# An antibody Fv against actinorhodin polyketide synthase

The starting design was an antibody Fv that sat against a largely helical face of actinorhodin polyketide synthase, with CDR-H3 on a hydrophobic patch bordered by acidic residues.

Target sequence, possibly a single domain: MSANGVTALSIDDFTRILRESAGQDEGVDLSGDIADVSFTDLGYDSLALLEVAGRITRAYGVTLPDEDLDGAETPRAFVDLVNSSLSGS

Starting design: VH: QVQLVQSGAEVKKPGASVKVSCKGSGYTSTDHPIHWVRQAPGQRLEWIGEINVKYGTARYNQKFKGRVTLTVDISASTAYMELSSLRSEDTAVYYCARSALWSLAIRIWGQGTLVTVSS VL: DVVMTQSPLSLPVTPGEPASISCRSSQSLQLSPDINLLNWYLQKPGQSPQLLIYGASNRASGVPDRFSGSGSGTDFTLKISRVEAEDVGVYYCMQTLHYPRTFGQGTKVEIK

Predicted complex (target, then binder):
């Protein structure tokens, strides 16, 4: 049960947040199925990702330790981590 | 489990070059940059540069540009720092380190490699 | 280069007492309202640096809760609520917003 009552993060919602935070003109193609493409291959840098993580942490009330985030190299991996945190302890 | 293991101590004469290796284990990702940082005796830590492991592109502290070259061998999971035209002021412990993707914090450090430059 | 200035540079403490270390940067380290790219490290005698705090206030995994970080913009503080013998060493702040990445001078904490 989510402590904050928020719904799970969808890959579509996360893709929208990526577009809003990093801008698509930086050589990033977010069309199509990007769920398993690494963030660096999509053209995102660490500063853009850090801003996105901050937004997600605030919106979903999760705490994502930096070491857990190391494995979140694709949109799917990040979404799975967030949702795992929401459903588990 | 994630480790960075550096090559052993070196003693060099002024004018020589040194190449320090940094072998990573316990991870498969090439998305995390490798940083190089040095510490002269009794001095603060000093950032030398960083290299994008996947693309092999480096950024350098301008203090060292022209004397330092950072490279990677992805197949060996090894990063290298070569410092040329050594001077006694280059005597220091040289560290490699891996930063986190999502925080820019340098979290995993090698054990350090002492480079001594003396005539 | 962004200059990082720590105070004090030497901090002798009695075990069990609190400690506080200041770090000021010559430029803002604020990326966004809630994000400041300032990290704290401890280098114990004979060891590599170890990360204590990232993003000004987040404790790294395994770091005891007696360590806390605060601050924003150009002024940051590391606090140790109750110093233990294992906490001796040199503490460094580091900024990662600007190139080149830069460290403070270090604050040597030792037991009196």
């Amino acid at each position: 049960m989510s402590a904050n009552g928020v719904t799970a993060l969808s890959i579509d919602d996360f893709t929208r947040i990526l577009r809003e935070s990093a801008g698509q003109d930086e050589g990033v193609d977010l069309s199509g199925d990007i769920a398993d493409v690494s963030f660096t291959d999509l053209g995102y840098d660490s500063l853009a990702l850090l801003e996105v993580a901050g937004r997600i942490t605030r919106a979903y009330g999760v705490t994502l330790p930096d070491e857990d985030l190391d494995g979140a190299e694709t949109p799917r991996a990040f979404v799975d981590l967030v949702n795992s945190s929401l459903s588990g302890s | 489990q994630v480790q960075l293991v550096q090559s052993g101590a070196e003693v060099k004469k002024p004018g020589a070059s040194v190449k320090v290796s940094c072998k990573g284990s316990g991870y498969t990702s090439t998305d995390h940059p490798i940083h190089w940082v040095r510490q002269a005796p009794g001095q603060r830590l000093e950032w030398i540069g960083e290299i994008n492991v996947k693309y092999g592109t480096a950024r350098y502290n301008q203090k060292f540009k022209g004397r330092v070259t950072l490279t990677v061998d992805i197949s060996a999971s090894t990063a290298y720092m070569e410092l040329s035209s050594l001077r006694s002021e280059d005597t220091a412990v040289y560290y490699c380190a891996r930063s986190a993707l999502w925080s820019l914090a340098i979290r995993i450090w090698g054990q350090g490699t002492l480079v001594t430059v003396s005539s | 280069d962004v200059v990082m200035t720590q105070s004090p540079l030497s901090l002798p403490v009695t075990p069990g007492e609190p400690a506080s270390i200041s770090c000021r940067s010559s430029q803002s380290l604020q990326l966004s309202p809630d994000i400041n790219l300032l990290n704290w490290y401890l280098q114990k005698p004979g060891q590599s640096p170890q990360l204590l705090i990232y993003g000004a206030s987040n404790r790294a995994s395994g770091v005891p809760d007696r360590f806390s970080g605060s601050g924003s913009g150009t002024d940051f503080t590391l606090k140790i609520s109750r110093v233990e013998a294992e906490d001796v060493g040199v503490y460094y702040c580091m900024q990662t917003l600007h190139y080149p990445r830069t460290f403070g001078q270090g604050t040597k904490v030792e037991i009196k």

All structures and changes in binding described here were predicted by computation, and none was measured. H: and L: mark the heavy and light chains, each numbered sequentially, and unprefixed residues belong to the target.

H:Trp102 lay among Phe39, Leu49, Ala53, Leu69 and Phe78, while CDR-L1 covered Leu47 and Leu50. H:Ser103, H:Arg107 and the framework residue L:Tyr54 converged on Asp66, and CDR-H2 reached Asp41.

## Round 1: L:Leu37 to Val

The leucine, in CDR-L1, only grazed Leu47 and Leu50. With valine the modelled interaction got stronger, and this design became the parent, the basis for further replacements. Valine merely brushed Leu50, so the contacts did not explain the gain.

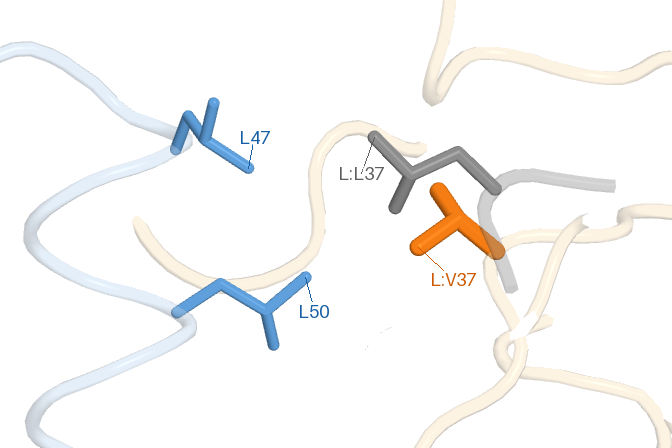
L:Leu37 to Val near Leu47 and Leu50, with the old side chain gray, the new one orange and target residues blue. Each close-up shows one of several predicted models, with close polar atoms joined by dashes; only those that persist from model to model count as bonds in the text.

## Round 2: H:Asp31 to Tyr, L:Tyr54 to Thr

The CDR-H1 aspartate hydrogen-bonded to Thr40, close to the like charge of Glu73, and L:Tyr54 bonded to the Asp66 backbone. The pair was predicted to be deleterious. H:Tyr31 reached Ser38, Thr40 and Glu73, but threonine hardly met Asp66, and H:Lys54 lost its bonds to Ser38 and Thr40. Those losses probably outweighed the new packing.

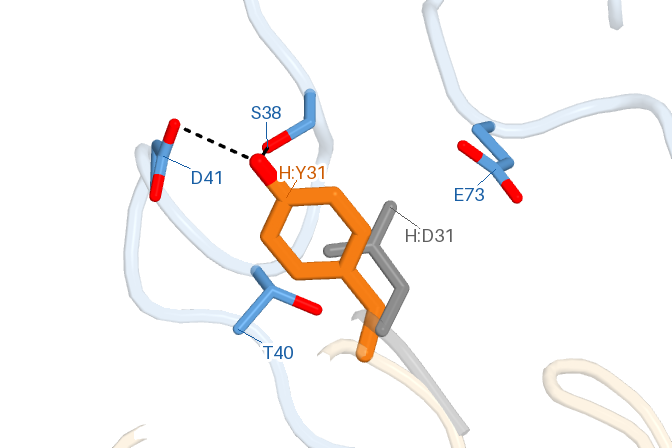
H:Asp31 to Tyr beside Ser38, Thr40, Asp41 and Glu73.

## Round 3: L:Ser32 to Thr, L:Val37 to Leu, L:Tyr54 to Phe

Serine had no lasting contact, valine brushed Leu50, and tyrosine held Asp66. The modelled interface deteriorated sharply. Threonine packed against Glu51 and leucine against Leu50, but phenylalanine, lacking a hydroxyl, could not bond to Asp66, and H:Ser103 lost its bond there too. Both that and undoing round 1 may have contributed.

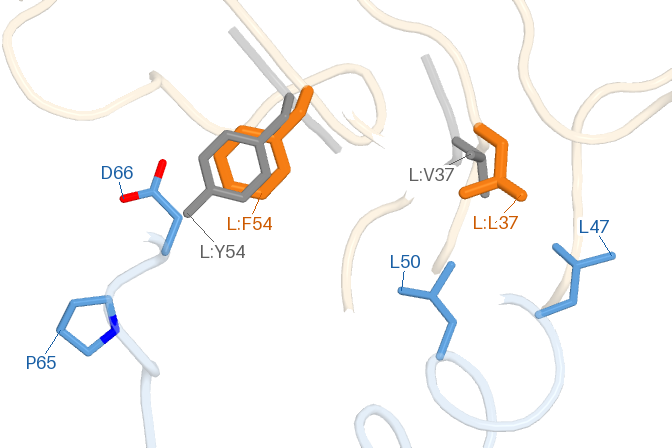
L:Tyr54 to Phe and L:Val37 to Leu, with Leu47, Leu50 and Asp66.

## Round 4: H:Leu104 to Phe, L:Val37 to Ile

The CDR-H3 leucine rested on Ser46 and Leu47, and the valine lay by Leu50. Enlarging both made the modelled interaction much weaker. Phenylalanine added contact with Leu50, yet H:Lys54 let go of Ser38 and Thr40, suggesting that extra bulk shifted the binder.

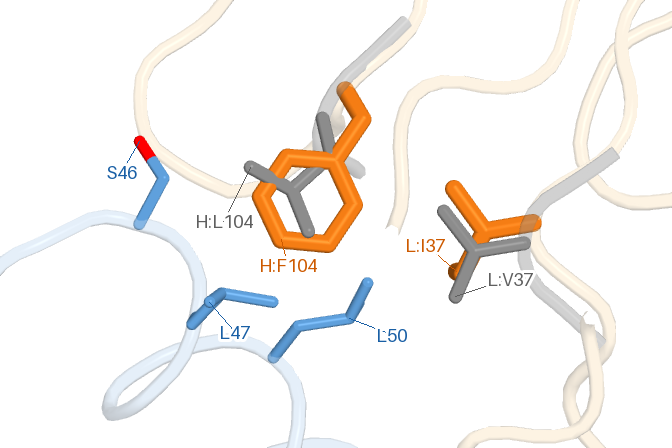
H:Leu104 to Phe and L:Val37 to Ile near Ser46, Leu47 and Leu50.

## Round 5: H:Arg107 to His, L:Ile35 to Tyr

Arginine formed a salt bridge with Asp66 and leaned on Glu67, while isoleucine touched Leu50 and Gly54. These replacements were predicted to be very harmful. Histidine hydrogen-bonded to Asp70, and tyrosine kept only Leu50. Losing a positive charge beside Asp66 was a plausible cost, although H:Arg98 gained a bridge to Asp70.

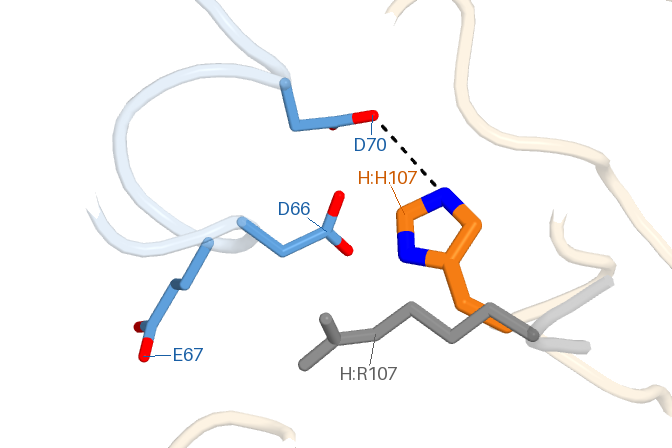
H:Arg107 to His beside Asp66, Glu67 and Asp70.

## Round 6: H:Trp102 to Tyr, H:Leu104 to Ala

Tryptophan occupied the hydrophobic patch and bonded to the backbones of Leu69 and Ala72; leucine covered Ser46 and Leu47. The modelled interface improved, and both replacements were carried forward. Tyrosine kept the Ala72 bond and much of the packing. Alanine made little contact, but L:Val37 and L:Leu97 now settled against Leu47, perhaps because smaller side chains let the light chain approach.

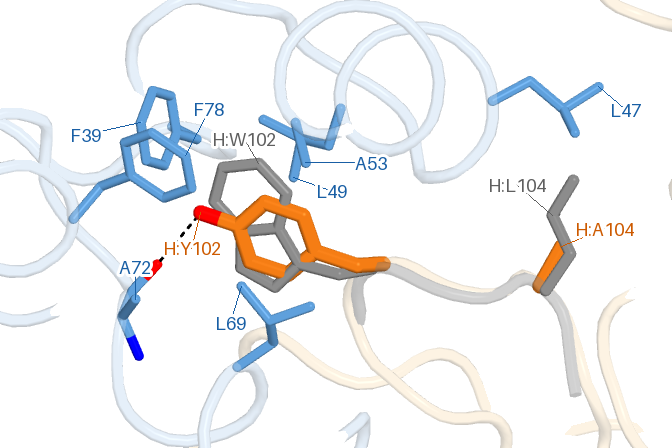
H:Trp102 to Tyr and H:Leu104 to Ala, with Leu47, Leu49, Leu69, Ala72 and Phe78.

## Round 7: H:Ile106 to Leu

This CDR-H3 isoleucine had no stable contact with the target. Its replacement was predicted to be neutral, and the parent stayed. Leucine made none either, which probably explained the indifference.

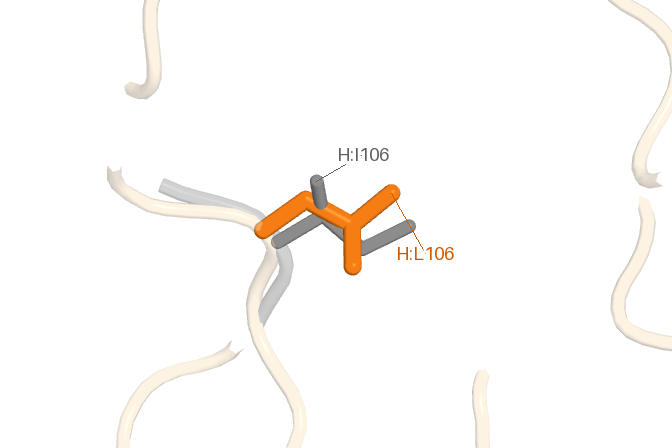
H:Ile106 to Leu, with no target residue close enough to draw.

## Round 8: H:Leu101 to Ile, L:Tyr54 to Asp

The leucine touched Leu49 and Glu73, and its backbone bonded to Ser46 and Asp70; tyrosine held Asp66. The modelled interaction became far weaker. Isoleucine retained only Glu73, the new aspartate faced Asp66, and H:Ser103 lost its bonds there. Charge repulsion and a loop disturbed by beta-branching were both plausible causes.

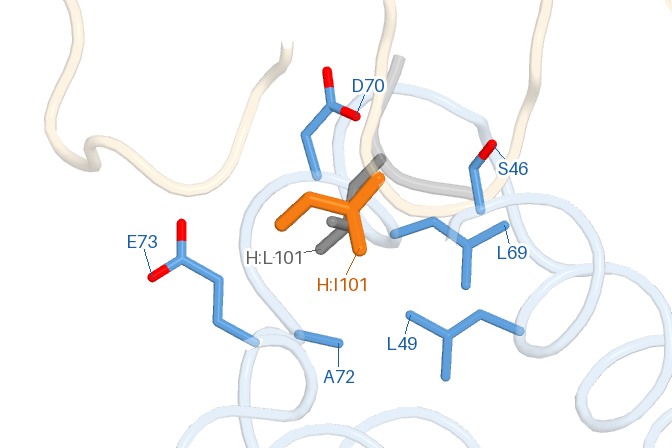
H:Leu101 to Ile among Ser46, Leu49, Asp70 and Glu73.

## Round 9: H:Ser103 to Arg, L:Tyr54 to Lys

Both original residues hydrogen-bonded to Asp66. The combination was predicted to be strongly deleterious. The variant could not be placed reliably on the target, so its contacts, and the cause, remained uncertain.

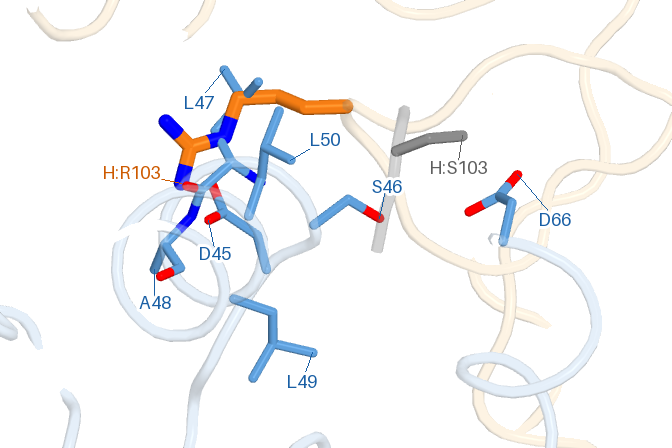
H:Ser103 to Arg, laid onto the parent's pose near Ser46, Leu49, Leu50 and Asp66.

## Round 10: H:Ser29 to Phe, L:Tyr54 to Arg

The CDR-H1 serine bonded to Glu73, and the tyrosine to the Asp66 backbone. Here the modelled interface deteriorated. Arginine made a salt bridge with Asp66, but phenylalanine found no steady partner, and heavy-chain bonds to Ser38, Thr40 and Asp41 disappeared. The added charge pairing apparently could not compensate.

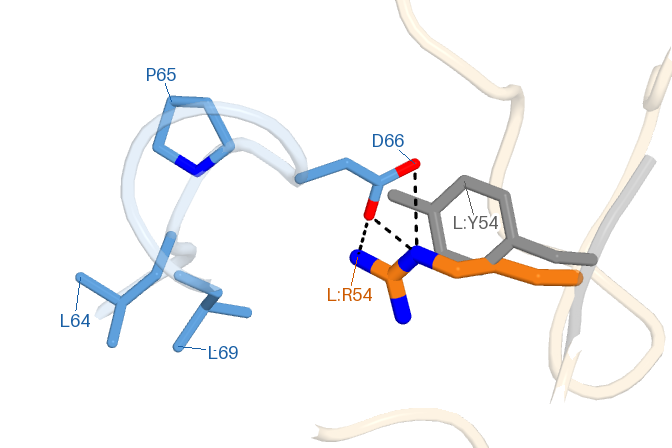
L:Tyr54 to Arg beside Pro65, Asp66 and Leu69.

## Round 11: H:His32 to Asn, H:Leu101 to Pro, H:Tyr102 to Trp

Histidine lay against Asp70, the leucine backbone bonded to Ser46 and Asp70, and tyrosine occupied the hydrophobic patch. A much weaker modelled interaction followed. Tryptophan regained broad contacts, but asparagine left Asp70 and proline lost both backbone bonds. Proline's rigid ring and missing amide hydrogen may have been part of the cost.

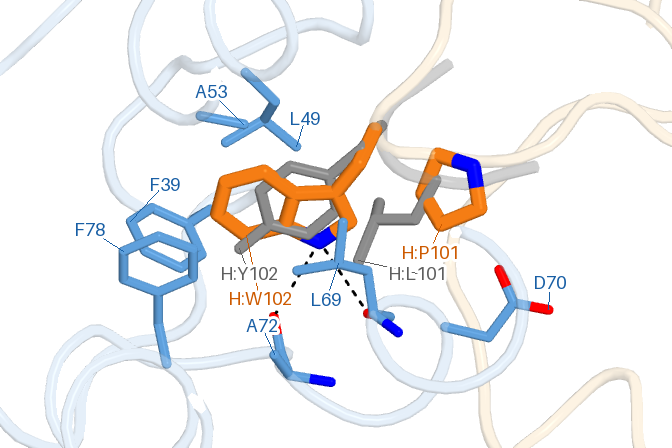
H:Tyr102 to Trp and H:Leu101 to Pro, with Phe39, Leu49, Leu69 and Asp70.

## Round 12: H:Tyr55 to Pro, L:Arg101 to Glu

The CDR-H2 tyrosine bonded to Asp41, while the CDR-L3 arginine had no lasting contact. The pair was predicted to be harmless but was not kept. Neither new residue engaged the target, suggesting that this hydrogen bond was dispensable.

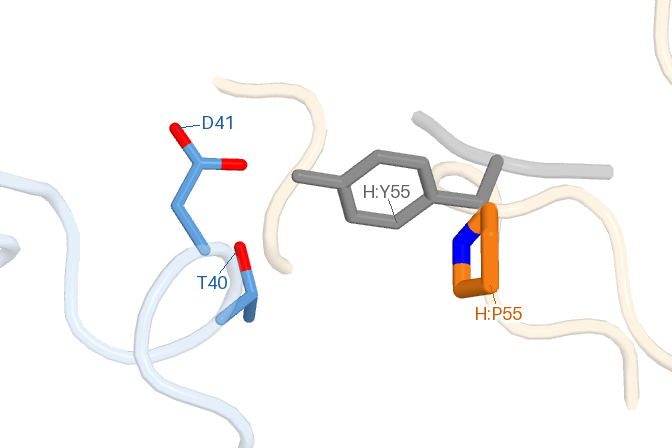
H:Tyr55 to Pro near Thr40 and Asp41.

## Round 13: H:Asn52 to Leu, H:Ala104 to Ser, H:Ile106 to Leu

Of the original residues, only alanine reached the target, grazing Ser46 and Leu47. The set was predicted to be beneficial and became the parent. H:Leu52, in CDR-H2, packed against Thr40, serine skimmed Ser46, and H:Leu106 stayed clear. Since that last replacement had been neutral alone, the gain probably came from one or both of the others.

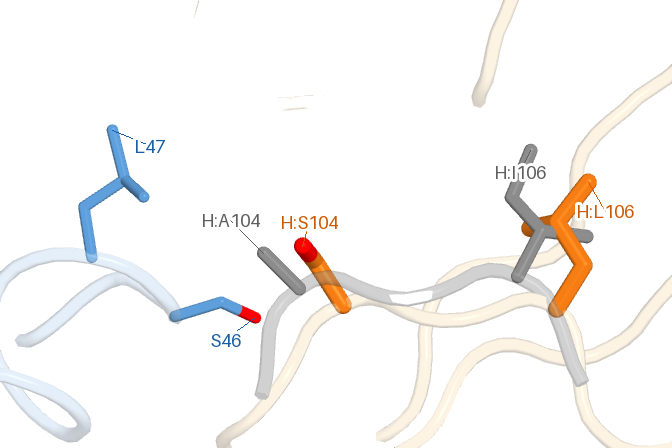
H:Ala104 to Ser and H:Ile106 to Leu, with Ser46 and Leu47.

## Round 14: H:Ser29 to Tyr, L:Leu31 to Tyr, L:Ser32 to Tyr

H:Ser29 bonded to Glu73, L:Leu31 spanned Leu47, Leu50 and Glu51, and L:Ser32 brushed Glu51. The modelled interface deteriorated greatly. L:Tyr32 packed against Glu51, but L:Tyr31 kept only Leu47 and H:Tyr29 lost Glu73. The rings may have been too bulky for these sites.

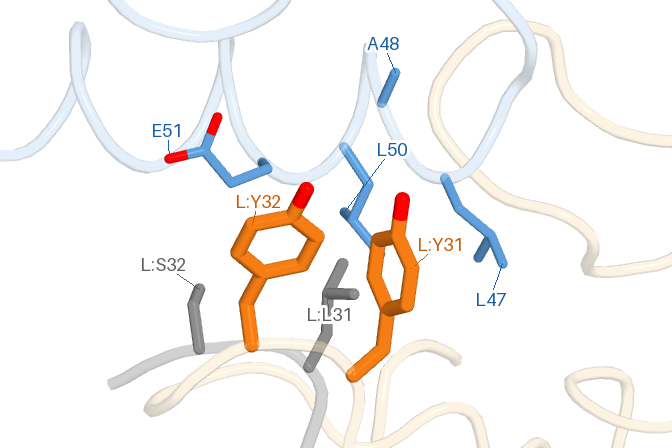
L:Leu31 to Tyr and L:Ser32 to Tyr near Leu47, Leu50 and Glu51.

## Round 15: H:Tyr102 to Trp

Tyrosine nestled among Leu49, Ala53, Leu69, Ala72 and Phe78, bonding to the Ala72 backbone. Restoring tryptophan alone was predicted to be harmful. It added Phe39, Val52 and a bond to the Leu69 backbone, while losing packing against Ala72. The contacts gave no clear explanation, though the smaller ring may have fitted with less strain.

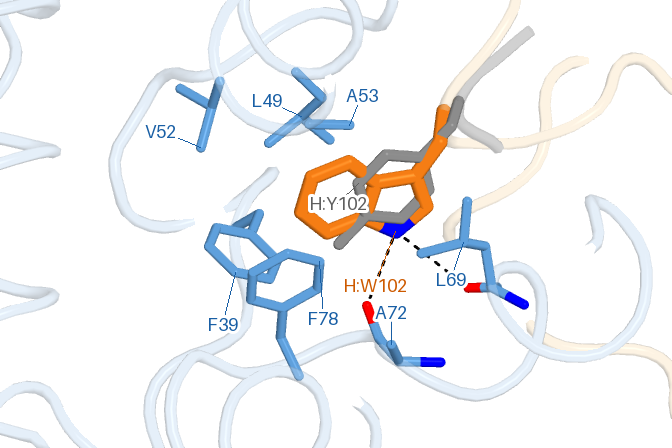
H:Tyr102 to Trp among Phe39, Leu49, Val52, Leu69, Ala72 and Phe78.

## Round 16: H:His32 to Arg

The CDR-H1 histidine rested against Asp70. With arginine, the modelled interaction got weaker. Salt bridges formed with Asp70 and Glu73, but H:Ser103 lost a bond to Asp66, and H:Arg107 its packing against Asp66 and Glu67. The new bridges may have come at the expense of that network.

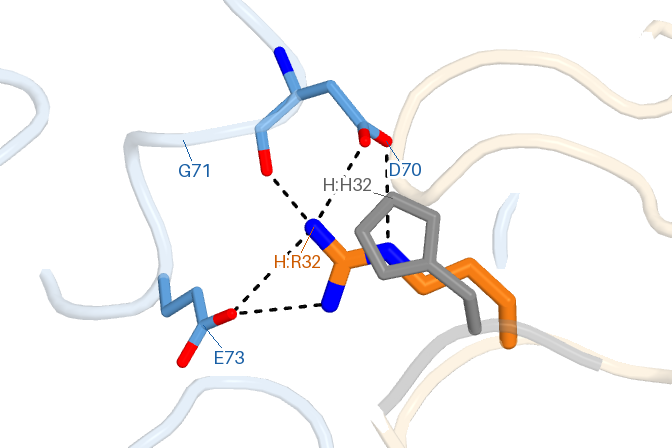
H:His32 to Arg beside Asp70, Gly71 and Glu73.

## The replacements carried forward

The best design came from round 13, carrying H:Asn52 to Leu, H:Trp102 to Tyr, H:Leu104 to Ser, H:Ile106 to Leu and L:Leu37 to Val. Its modelled interaction was far stronger than at the start, and its interface was predicted with confidence.

Final design: VH: QVQLVQSGAEVKKPGASVKVSCKGSGYTSTDHPIHWVRQAPGQRLEWIGEILVKYGTARYNQKFKGRVTLTVDISASTAYMELSSLRSEDTAVYYCARSALYSSALRIWGQGTLVTVSS VL: DVVMTQSPLSLPVTPGEPASISCRSSQSLQLSPDINVLNWYLQKPGQSPQLLIYGASNRASGVPDRFSGSGSGTDFTLKISRVEAEDVGVYYCMQTLHYPRTFGQGTKVEIK

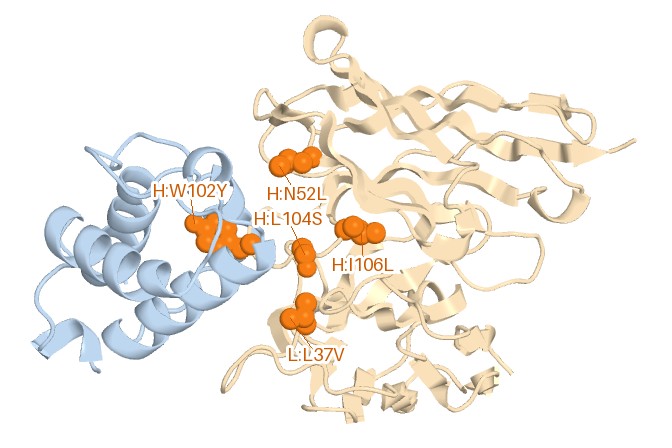
The final complex, with the target pale blue, the binder pale orange and side chains that differ from the start as orange spheres.

On this target, the predictions favored tyrosine over tryptophan at H:102 in the hydrophobic patch, next to H:Leu101 and its backbone bonding. Around Leu47 and Leu50 they favored aliphatic side chains at L:31 and L:35, a compact valine at L:37 and a small residue at H:104. Near Asp66 they favored keeping H:Ser103, H:Arg107 and L:Tyr54, with H:Ser29 and H:His32 beside Glu73 and Asp70, and H:Leu52 and H:Lys54 at Thr40 and Asp41. Only the preferences at H:32, H:102 and L:37 were tested singly.

The changes to avoid, by these predictions, were added bulk around Leu47, isoleucine or proline at H:101, and disruption of the network at Asp66. Although this surface was acidic, extra positive charge did not help where it displaced existing hydrogen bonds.